Designing a nanobody against a FecR domain-containing protein

The target is a FecR domain-containing protein from Pseudomonadota, possibly just one domain of it. The site consists of strand residues and a neighboring loop.

Target sequence: MRAMAAAAVLAMLVAWPEAWLRLQADHRSSHVVQNVTLPDGSRAVLDADSAIAVRFDAHAREVELLRGRVWFEVSPDAQRRFGVRA

Starting nanobody: QVKLQQSGGGLVQPGGSLRLSCAASESVFRILLMGWYRQAPGNQRELVATINSGGTINYADSVKGRFTISRDNAKNTVYLQMNNLEPGDTAVYYCNLLEIDDSGWLYYYWGQGTQVTVSS

Folding the sequences together gives this model.
């Protein structure tokens, strides 16, 4: 029963990609470029119609590009790599 | 996780030379770019030099003709030879490395930085 319930929840989230994006995005832009300062002091410049999720912890600084295009100016940190995935 | 180990900084008189080294602690799945950045107190970090996987090199205009980037592919090490140093070259120098791993993540790694001071 748990496996069936988890599969149904996952399927619904996949079927509503815009709702999933809004639940997952930490920063979203509309039709204008948006400048964002990340928790480590890095700068992100979101192009129009873009969205990112930010997941920083003690081991890594990870940003997932959910939609659009983003430019980063990454702050140096020898202890935590900075990762991006689209 | 890859770590970048930097060496070679220090204090030098104007006109002097230093060589910086930056070694990756282990083999990297696919290196796309290695490079050097610097940051002086109160300033934004600026690009100094990069070398990509195909051997293409770019320099900041302020260092062209004085600095040389090179790479030892067997050791995953990048070097910066700095000649004819000027007081304006005083900064903390950071190496970095861009990889793409086998799961499709693009990761930037940074060294701890090394101080270069050009003063009489």
């Amino acid at each position: 029963m748990r496996a069936m319930a988890a599969a149904a929840v996952l399927a619904m989230l996949v079927a509503w990609p815009e709702a999933w994006l809004r639940l997952q995005a930490d920063h979203r832009s509309s039709h204008v470029v948006q400048n964002v300062t990340l928790p480590d002091g890095s700068r992100a410049v979101l192009d129009a119609d873009s969205a990112i999720a930010v997941r920083f912890d003690a081991h890594a600084r990870e940003v997932e590009l959910l939609r659009g295009r983003v430019w980063f100016e990454v702050s140096p940190d020898a202890q935590r790599r900075f990762g991006v995935r689209a | 996780q890859v770590k970048l180990q930097q060496s070679g900084g220090g204090l030098v008189q104007p006109g002097g030379s230093l060589r910086l080294s930056c070694a990756a602690s282990e083999s990297v799945f696919r290196i796309l770019l290695m490079g050097w950045y610097r940051q002086a107190p109160g300033n934004q970090r600026e690009l100094v030099a990069t070398i990509n996987s195909g051997g293409t090199i770019n320099y900041a205009d302020s260092v062209k003709g004085r600095f040389t980037i090179s790479r030892d592919n067997a050791k995953n090490t990048v070097y910066l030879q700095m000649n004819n140093l000027e007081p304006g070259d005083t900064a903390v120098y950071y190496c970095n490395l861009l990889e793409i791993d086998d799961s499709g993540w693009l990761y930037y790694y940074w060294g701890q930085g090394t101080q270069v001071t050009v003063s009489s």

Numbering is sequential along each chain and follows no antibody scheme. All structures and outcomes here are computed; none is measured.

In the starting design, which is the first lead, the binder's CDR3 loop runs along a target strand. Binder Leu106 and Tyr108 form backbone hydrogen bonds with target Val84 and Phe82, respectively. Binder Trp105 rests against target Glu62, Gly83, Val84 and Arg85. Binder Tyr107 covers target Glu62, Arg81 and Gly83 and hydrogen-bonds to the glutamate, while binder Tyr109 lies against target Arg81 and hydrogen-bonds to it. All mutations are in the binder.

Problem. What happens with glutamate in place of Leu106, alanine in place of Tyr107 and phenylalanine in place of Tyr108?

Solution. The design ranks far lower, and no reliable complex is predicted. Alanine lacks the ring and hydroxyl that meet target Glu62, and glutamate adds charge to the paired strand. Either could contribute, but the mutations cannot be judged separately.

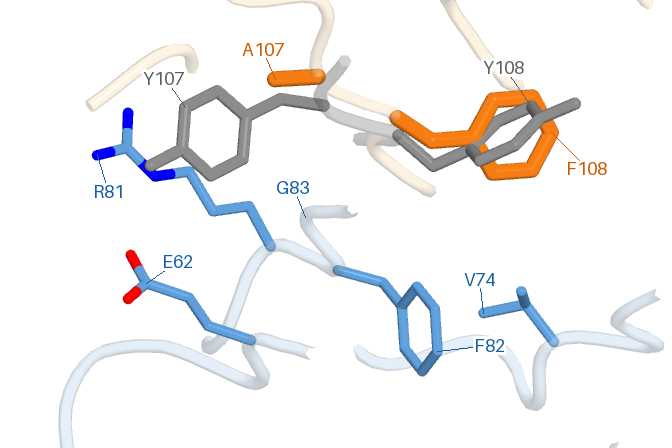
Alanine in place of Tyr107 and phenylalanine in place of Tyr108 are overlaid near target Glu62, Arg81 and Phe82, with old side chains gray, new ones orange and target residues blue. Dashes in these pictures mark polar contacts in a single prediction; the text follows the consensus of the predictions, so the two can differ.

Problem. How does the binder fare with isoleucine in place of Trp105 and leucine in place of both Tyr107 and Tyr109?

Solution. Computed binding goes down sharply, leaving the binder's position uncertain. The new side chains are hydrophobic but offer neither flat rings nor hydrogen bonds to target Glu62 and Arg81, which suggests that hydrophobicity alone is insufficient.

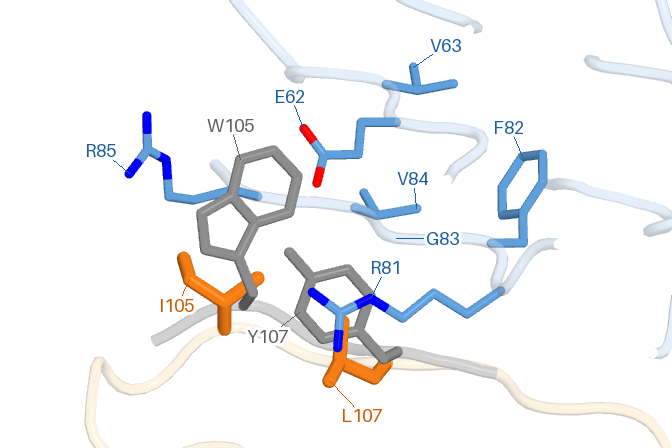
Isoleucine in place of Trp105 and leucine in place of Tyr107 are overlaid near target Glu62 and Gly83.

Problem. What about leucine in place of Trp105, tyrosine in place of Leu106 and aspartate in place of Tyr107?

Solution. The combination is predicted to be very harmful, and yields no dependable pose. Both rings over target Gly83 are removed, and the aspartate would sit near target Glu62, where like charges may repel.

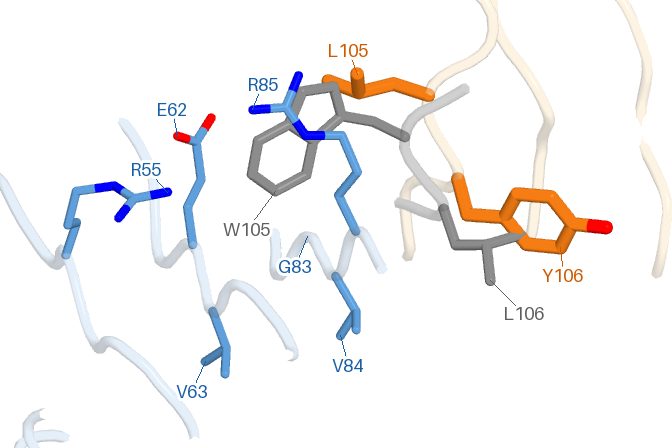
Leucine in place of Trp105 and tyrosine in place of Leu106 are overlaid near target Val84 and Arg85.

Problem. What does glutamine in place of Trp105 do?

Solution. This design ranks far below the current lead and cannot be placed with confidence. A flexible, polar amide probably cannot replace the broad indole ring that spans target Glu62 and Gly83 through Arg85.

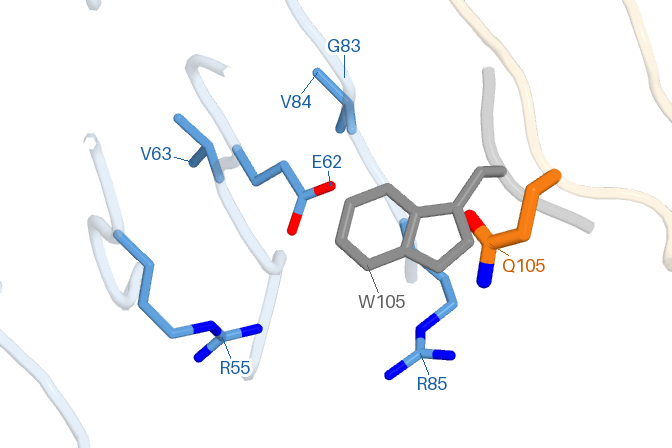
Glutamine in place of Trp105 is overlaid near target Glu62, Gly83 and Arg85.

Problem. What follows from arginine in place of both Gly104 and Tyr107?

Solution. Computed binding goes down steeply, with no trustworthy pose. Arginine might seem a partner for target Glu62, but binder Tyr107 also touches target Arg81, and binder Gly104 grazes target Arg85. Each new positive charge may therefore meet another.

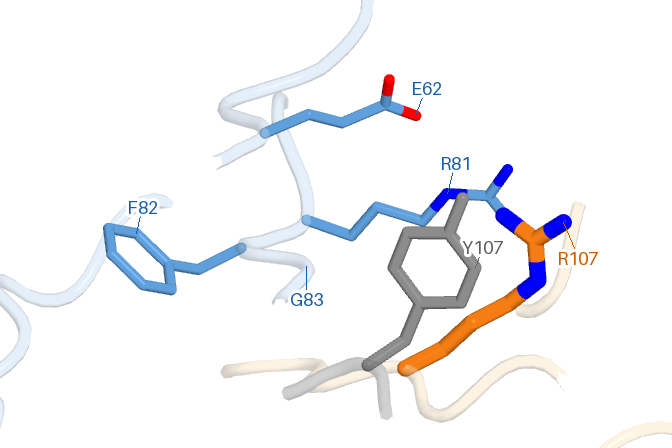
Arginine in place of Tyr107 is overlaid near target Glu62 and Arg81.

Problem. How does serine in place of Tyr108 compare?

Solution. It ranks lower, and its placement is uncertain. The hydrogen bond to target Phe82 uses the backbone, which serine retains, so that contact does not explain the result. Serine may favor a strand less or bury too little surface.

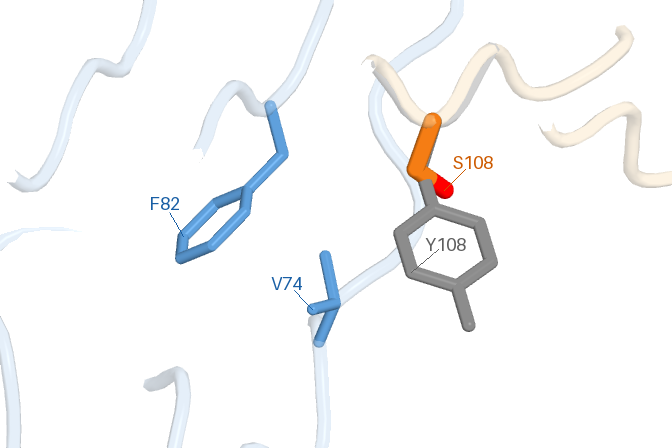
Serine in place of Tyr108 is overlaid near target Val74 and Phe82.

Problem. What happens with aspartate in place of Gly104, tryptophan in place of Leu106 and valine in place of Tyr108?

Solution. The design ranks higher and becomes the current lead, carrying all three mutations forward. The backbone bonds to target Val84 and Phe82 persist, and binder Asp104 only brushes target Val84 and Arg85, so the contacts reveal little. Valine's preference for strands or aspartate's attraction to the arginine might help, but no mutation can be credited alone.

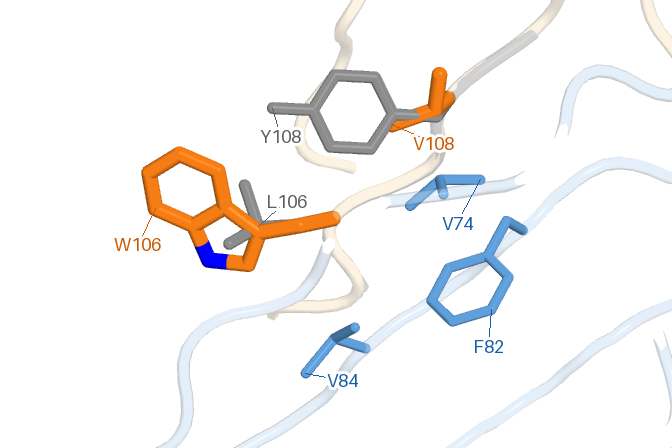
Tryptophan in place of Leu106 and valine in place of Tyr108 appear with target Val74, Phe82 and Val84.

Problem. What about tryptophan in place of Tyr107 and threonine in place of Val108?

Solution. Computed binding goes up, and both mutations enter the current lead. Binder residue 107 gives up hydrogen bonds to target Glu62 and Arg81 but now lies against target Glu62 and Phe82 as well as Arg81 and Gly83. Threonine keeps the backbone bond to target Phe82. The larger ring's coverage plausibly outweighs the lost bonds.

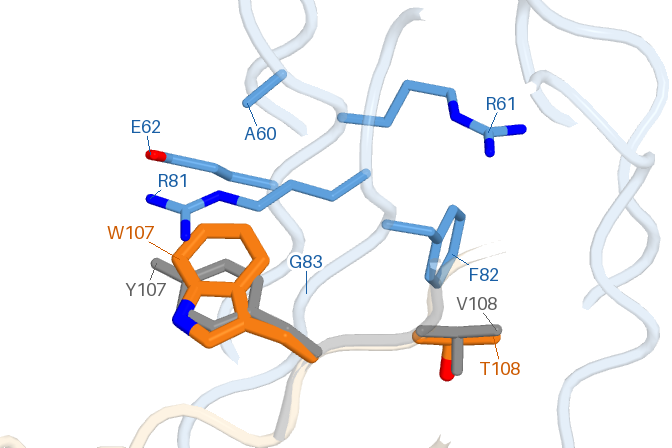
Tryptophan in place of Tyr107 and threonine in place of Val108 appear with target Glu62, Arg81 and Phe82.

Problem. How does the binder fare with leucine in place of Trp107 and arginine in place of Tyr109?

Solution. It ranks far lower and docks differently. Binder Leu107 now meets target Arg69, while binder Arg109 finds no consistent partner. Removing two rings from target Arg81 and bringing a positive charge near it may disfavor the earlier arrangement.

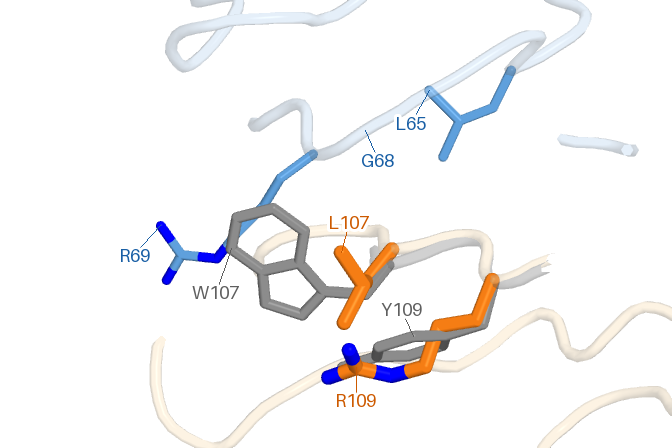
Leucine in place of Trp107 and arginine in place of Tyr109 appear with target Leu65, Gly68 and Arg69, the earlier binder superimposed.

Problem. What comes of tryptophan in place of Ser103 and leucine in place of Trp107?

Solution. The pair is predicted to be very harmful, and no convincing complex emerges. Binder Ser103 only skims target Arg85, and a ring added at this fringe apparently cannot make up for one removed from the center.

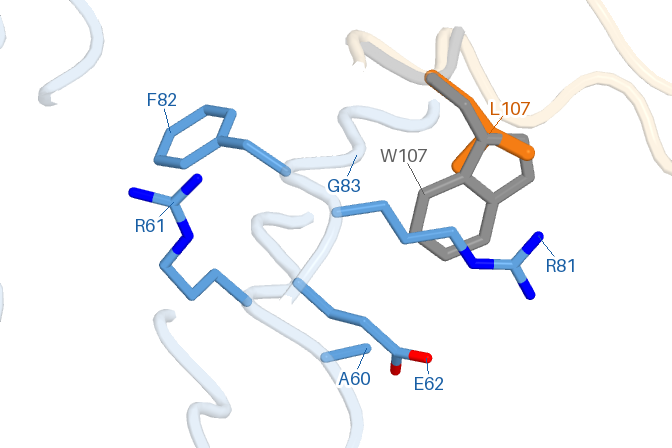
Leucine in place of Trp107 is overlaid near target Glu62, Arg81 and Gly83.

Problem. What happens with phenylalanine in place of Trp106, tyrosine in place of Trp107 and phenylalanine in place of Thr108?

Solution. Computed binding goes down. Both backbone bonds survive, binder Tyr107 regains its hydrogen bond to target Glu62, and binder Phe108 leans on target Phe82. The narrower coverage at 107 may outweigh these gains, although the other mutations could also contribute.

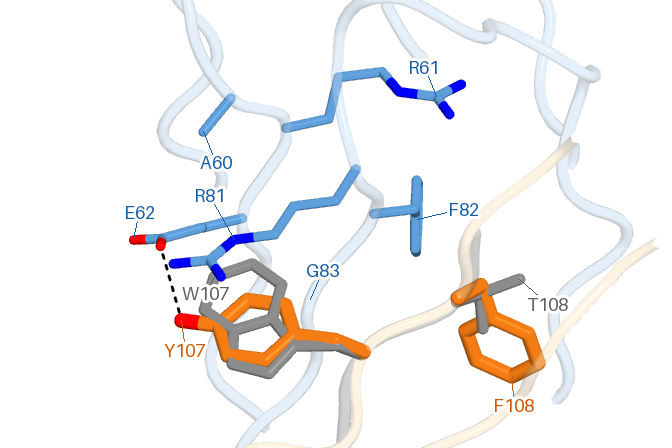
Tyrosine in place of Trp107 and phenylalanine in place of Thr108 appear with target Glu62, Arg81 and Phe82.

Problem. What does proline in place of Trp105 do?

Solution. The design ranks much lower and lacks a reliable pose. Proline removes the indole that covers target Glu62 and Gly83 through Arg85, and its constrained backbone may also distort the adjoining strand pairing.

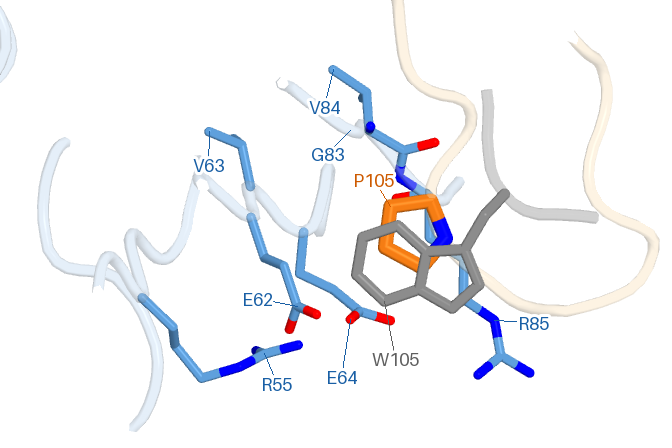
Proline in place of Trp105 is overlaid near target Glu62, Val84 and Arg85.

Problem. How does valine in place of Thr108 compare?

Solution. This mutation is predicted to be helpful, so valine returns to the current lead. The backbone bond to target Phe82 remains, and the side chain now nestles against target Val74. Exchanging a hydroxyl for a methyl group likely suits that nonpolar neighbor. Binder framework residue Trp110 also gains contact with target Ser75.

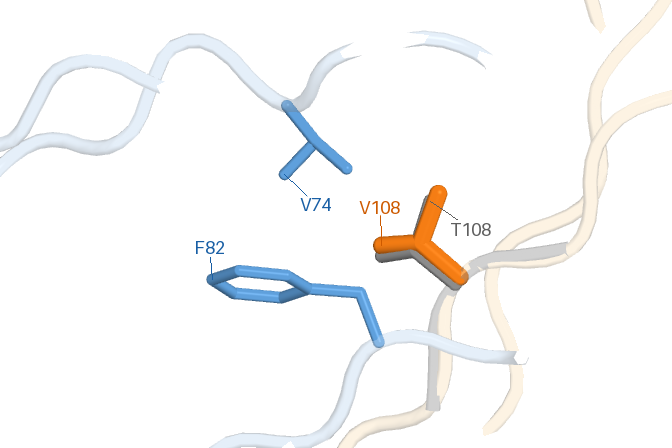
Valine in place of Thr108 appears with target Val74 and Phe82.

Problem. What about tyrosine in place of Trp105?

Solution. Computed binding goes down sharply. Tyrosine touches and hydrogen-bonds to target Arg85 but no longer covers target Glu62, Gly83 or Val84. Even with another new hydrogen bond, from binder Trp110 to the backbone of target Ser75, the smaller ring seems unable to stand in for the indole.

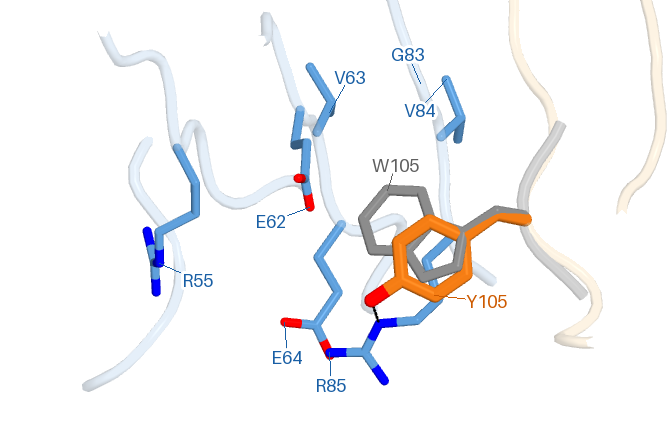
Tyrosine in place of Trp105 appears with target Glu62, Gly83 and Arg85.

Problem. What follows from tryptophan in place of Asp104 and serine in place of Trp107?

Solution. The design ranks far lower and adopts another pose. Binder Trp104 merely grazes target Val70 and Trp71, as binder Ser107 does target Leu65, Gly68 and Arg69. Losing the large ring at 107 is a plausible cause, though losing the aspartate may matter too.

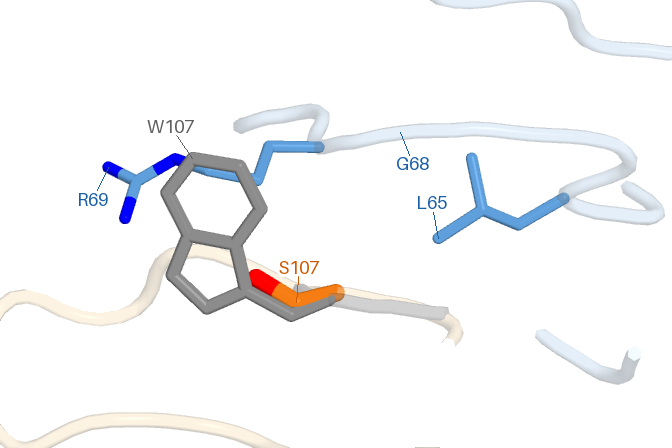
Serine in place of Trp107 appears with target Leu65, Gly68 and Arg69, the earlier binder superimposed.

Problem. What comes of aspartate in place of Ser103 and tryptophan in place of Tyr109?

Solution. The pair is predicted to be harmful. Aspartate, like serine, hardly reaches target Arg85. Tryptophan still lies against target Arg81 but without tyrosine's hydrogen bond, and binder Gln1 loses contact with that same arginine. These losses may outweigh a new bond from binder Trp110 to the backbone of target Ser75.

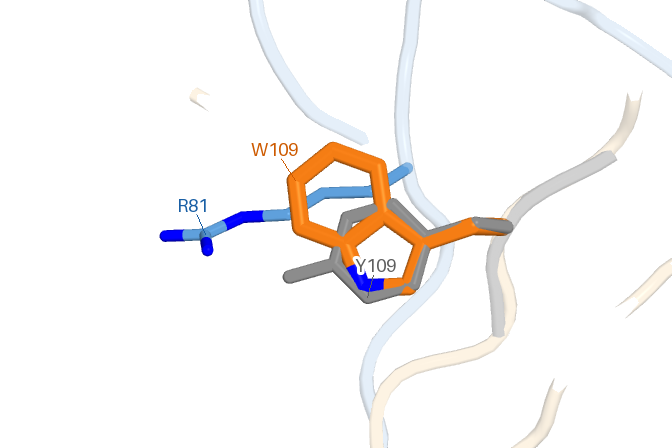
Tryptophan in place of Tyr109 appears with target Arg81.

Problem. What does leucine in place of Trp107 do on its own?

Solution. It ranks far below the current lead. Leucine keeps contact with target Arg81 but loses target Glu62, Phe82 and Gly83, and binder Tyr109 loses its hydrogen bond to target Arg81. The indole thus appears both to cover the strand and to support a neighboring interaction.

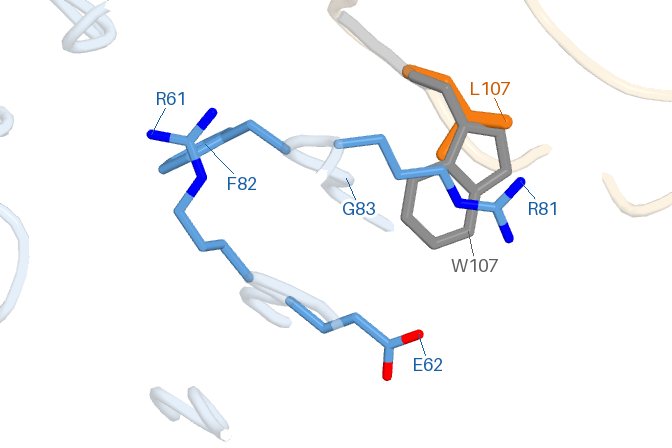
Leucine in place of Trp107 appears with target Glu62, Arg81, Phe82 and Gly83.

Problem. How does the binder fare with serine in place of Trp106 and aspartate in place of Trp107?

Solution. Computed binding goes down steeply, and the pose is unresolved. Serine could still make the backbone bond to target Val84, but two large rings are gone, and target Glu62 may repel the aspartate.

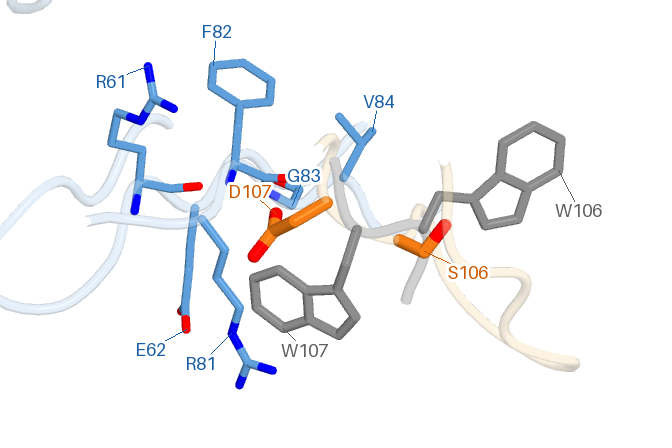
Serine in place of Trp106 and aspartate in place of Trp107 are overlaid near target Glu62 and Val84.

The best design overall has aspartate in place of Gly104, tryptophan in place of both Leu106 and Tyr107, and valine in place of Tyr108. It ranks far higher than the start, and its interface is predicted with moderate confidence.

Final nanobody: QVKLQQSGGGLVQPGGSLRLSCAASESVFRILLMGWYRQAPGNQRELVATINSGGTINYADSVKGRFTISRDNAKNTVYLQMNNLEPGDTAVYYCNLLEIDDSDWWWVYWGQGTQVTVSS

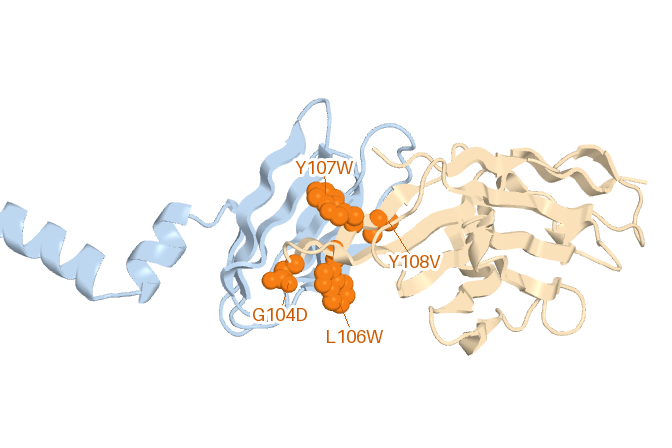
The final complex shows the target in pale blue and the binder in pale orange, with side chains that differ from the start as orange spheres.

Against this target, the predictions favor a CDR3 whose backbone at 106 and 108 pairs with target Val84 and Phe82, while tryptophans at 105 and 107 spread over target Glu62 and Gly83. Glycine's lack of a side chain probably leaves room for these broad rings. They also favor a compact, nonpolar valine at 108 beside target Val74, and a tyrosine at 109 that hydrogen-bonds to target Arg81. Binder Asp104 and Trp106 are compatible, but neither they nor Tyr109 is tested alone. The unmutated binder framework completes the interface, with Arg45, Tyr94 and Trp110 around target Pro76 and Gln1 against target Arg81.

The predictions argue against shrinking either tryptophan at 105 or 107, placing a charge at 107, or putting a small polar residue at 108. In the central positions, broad aromatic coverage appears to be worth more than an extra side-chain hydrogen bond.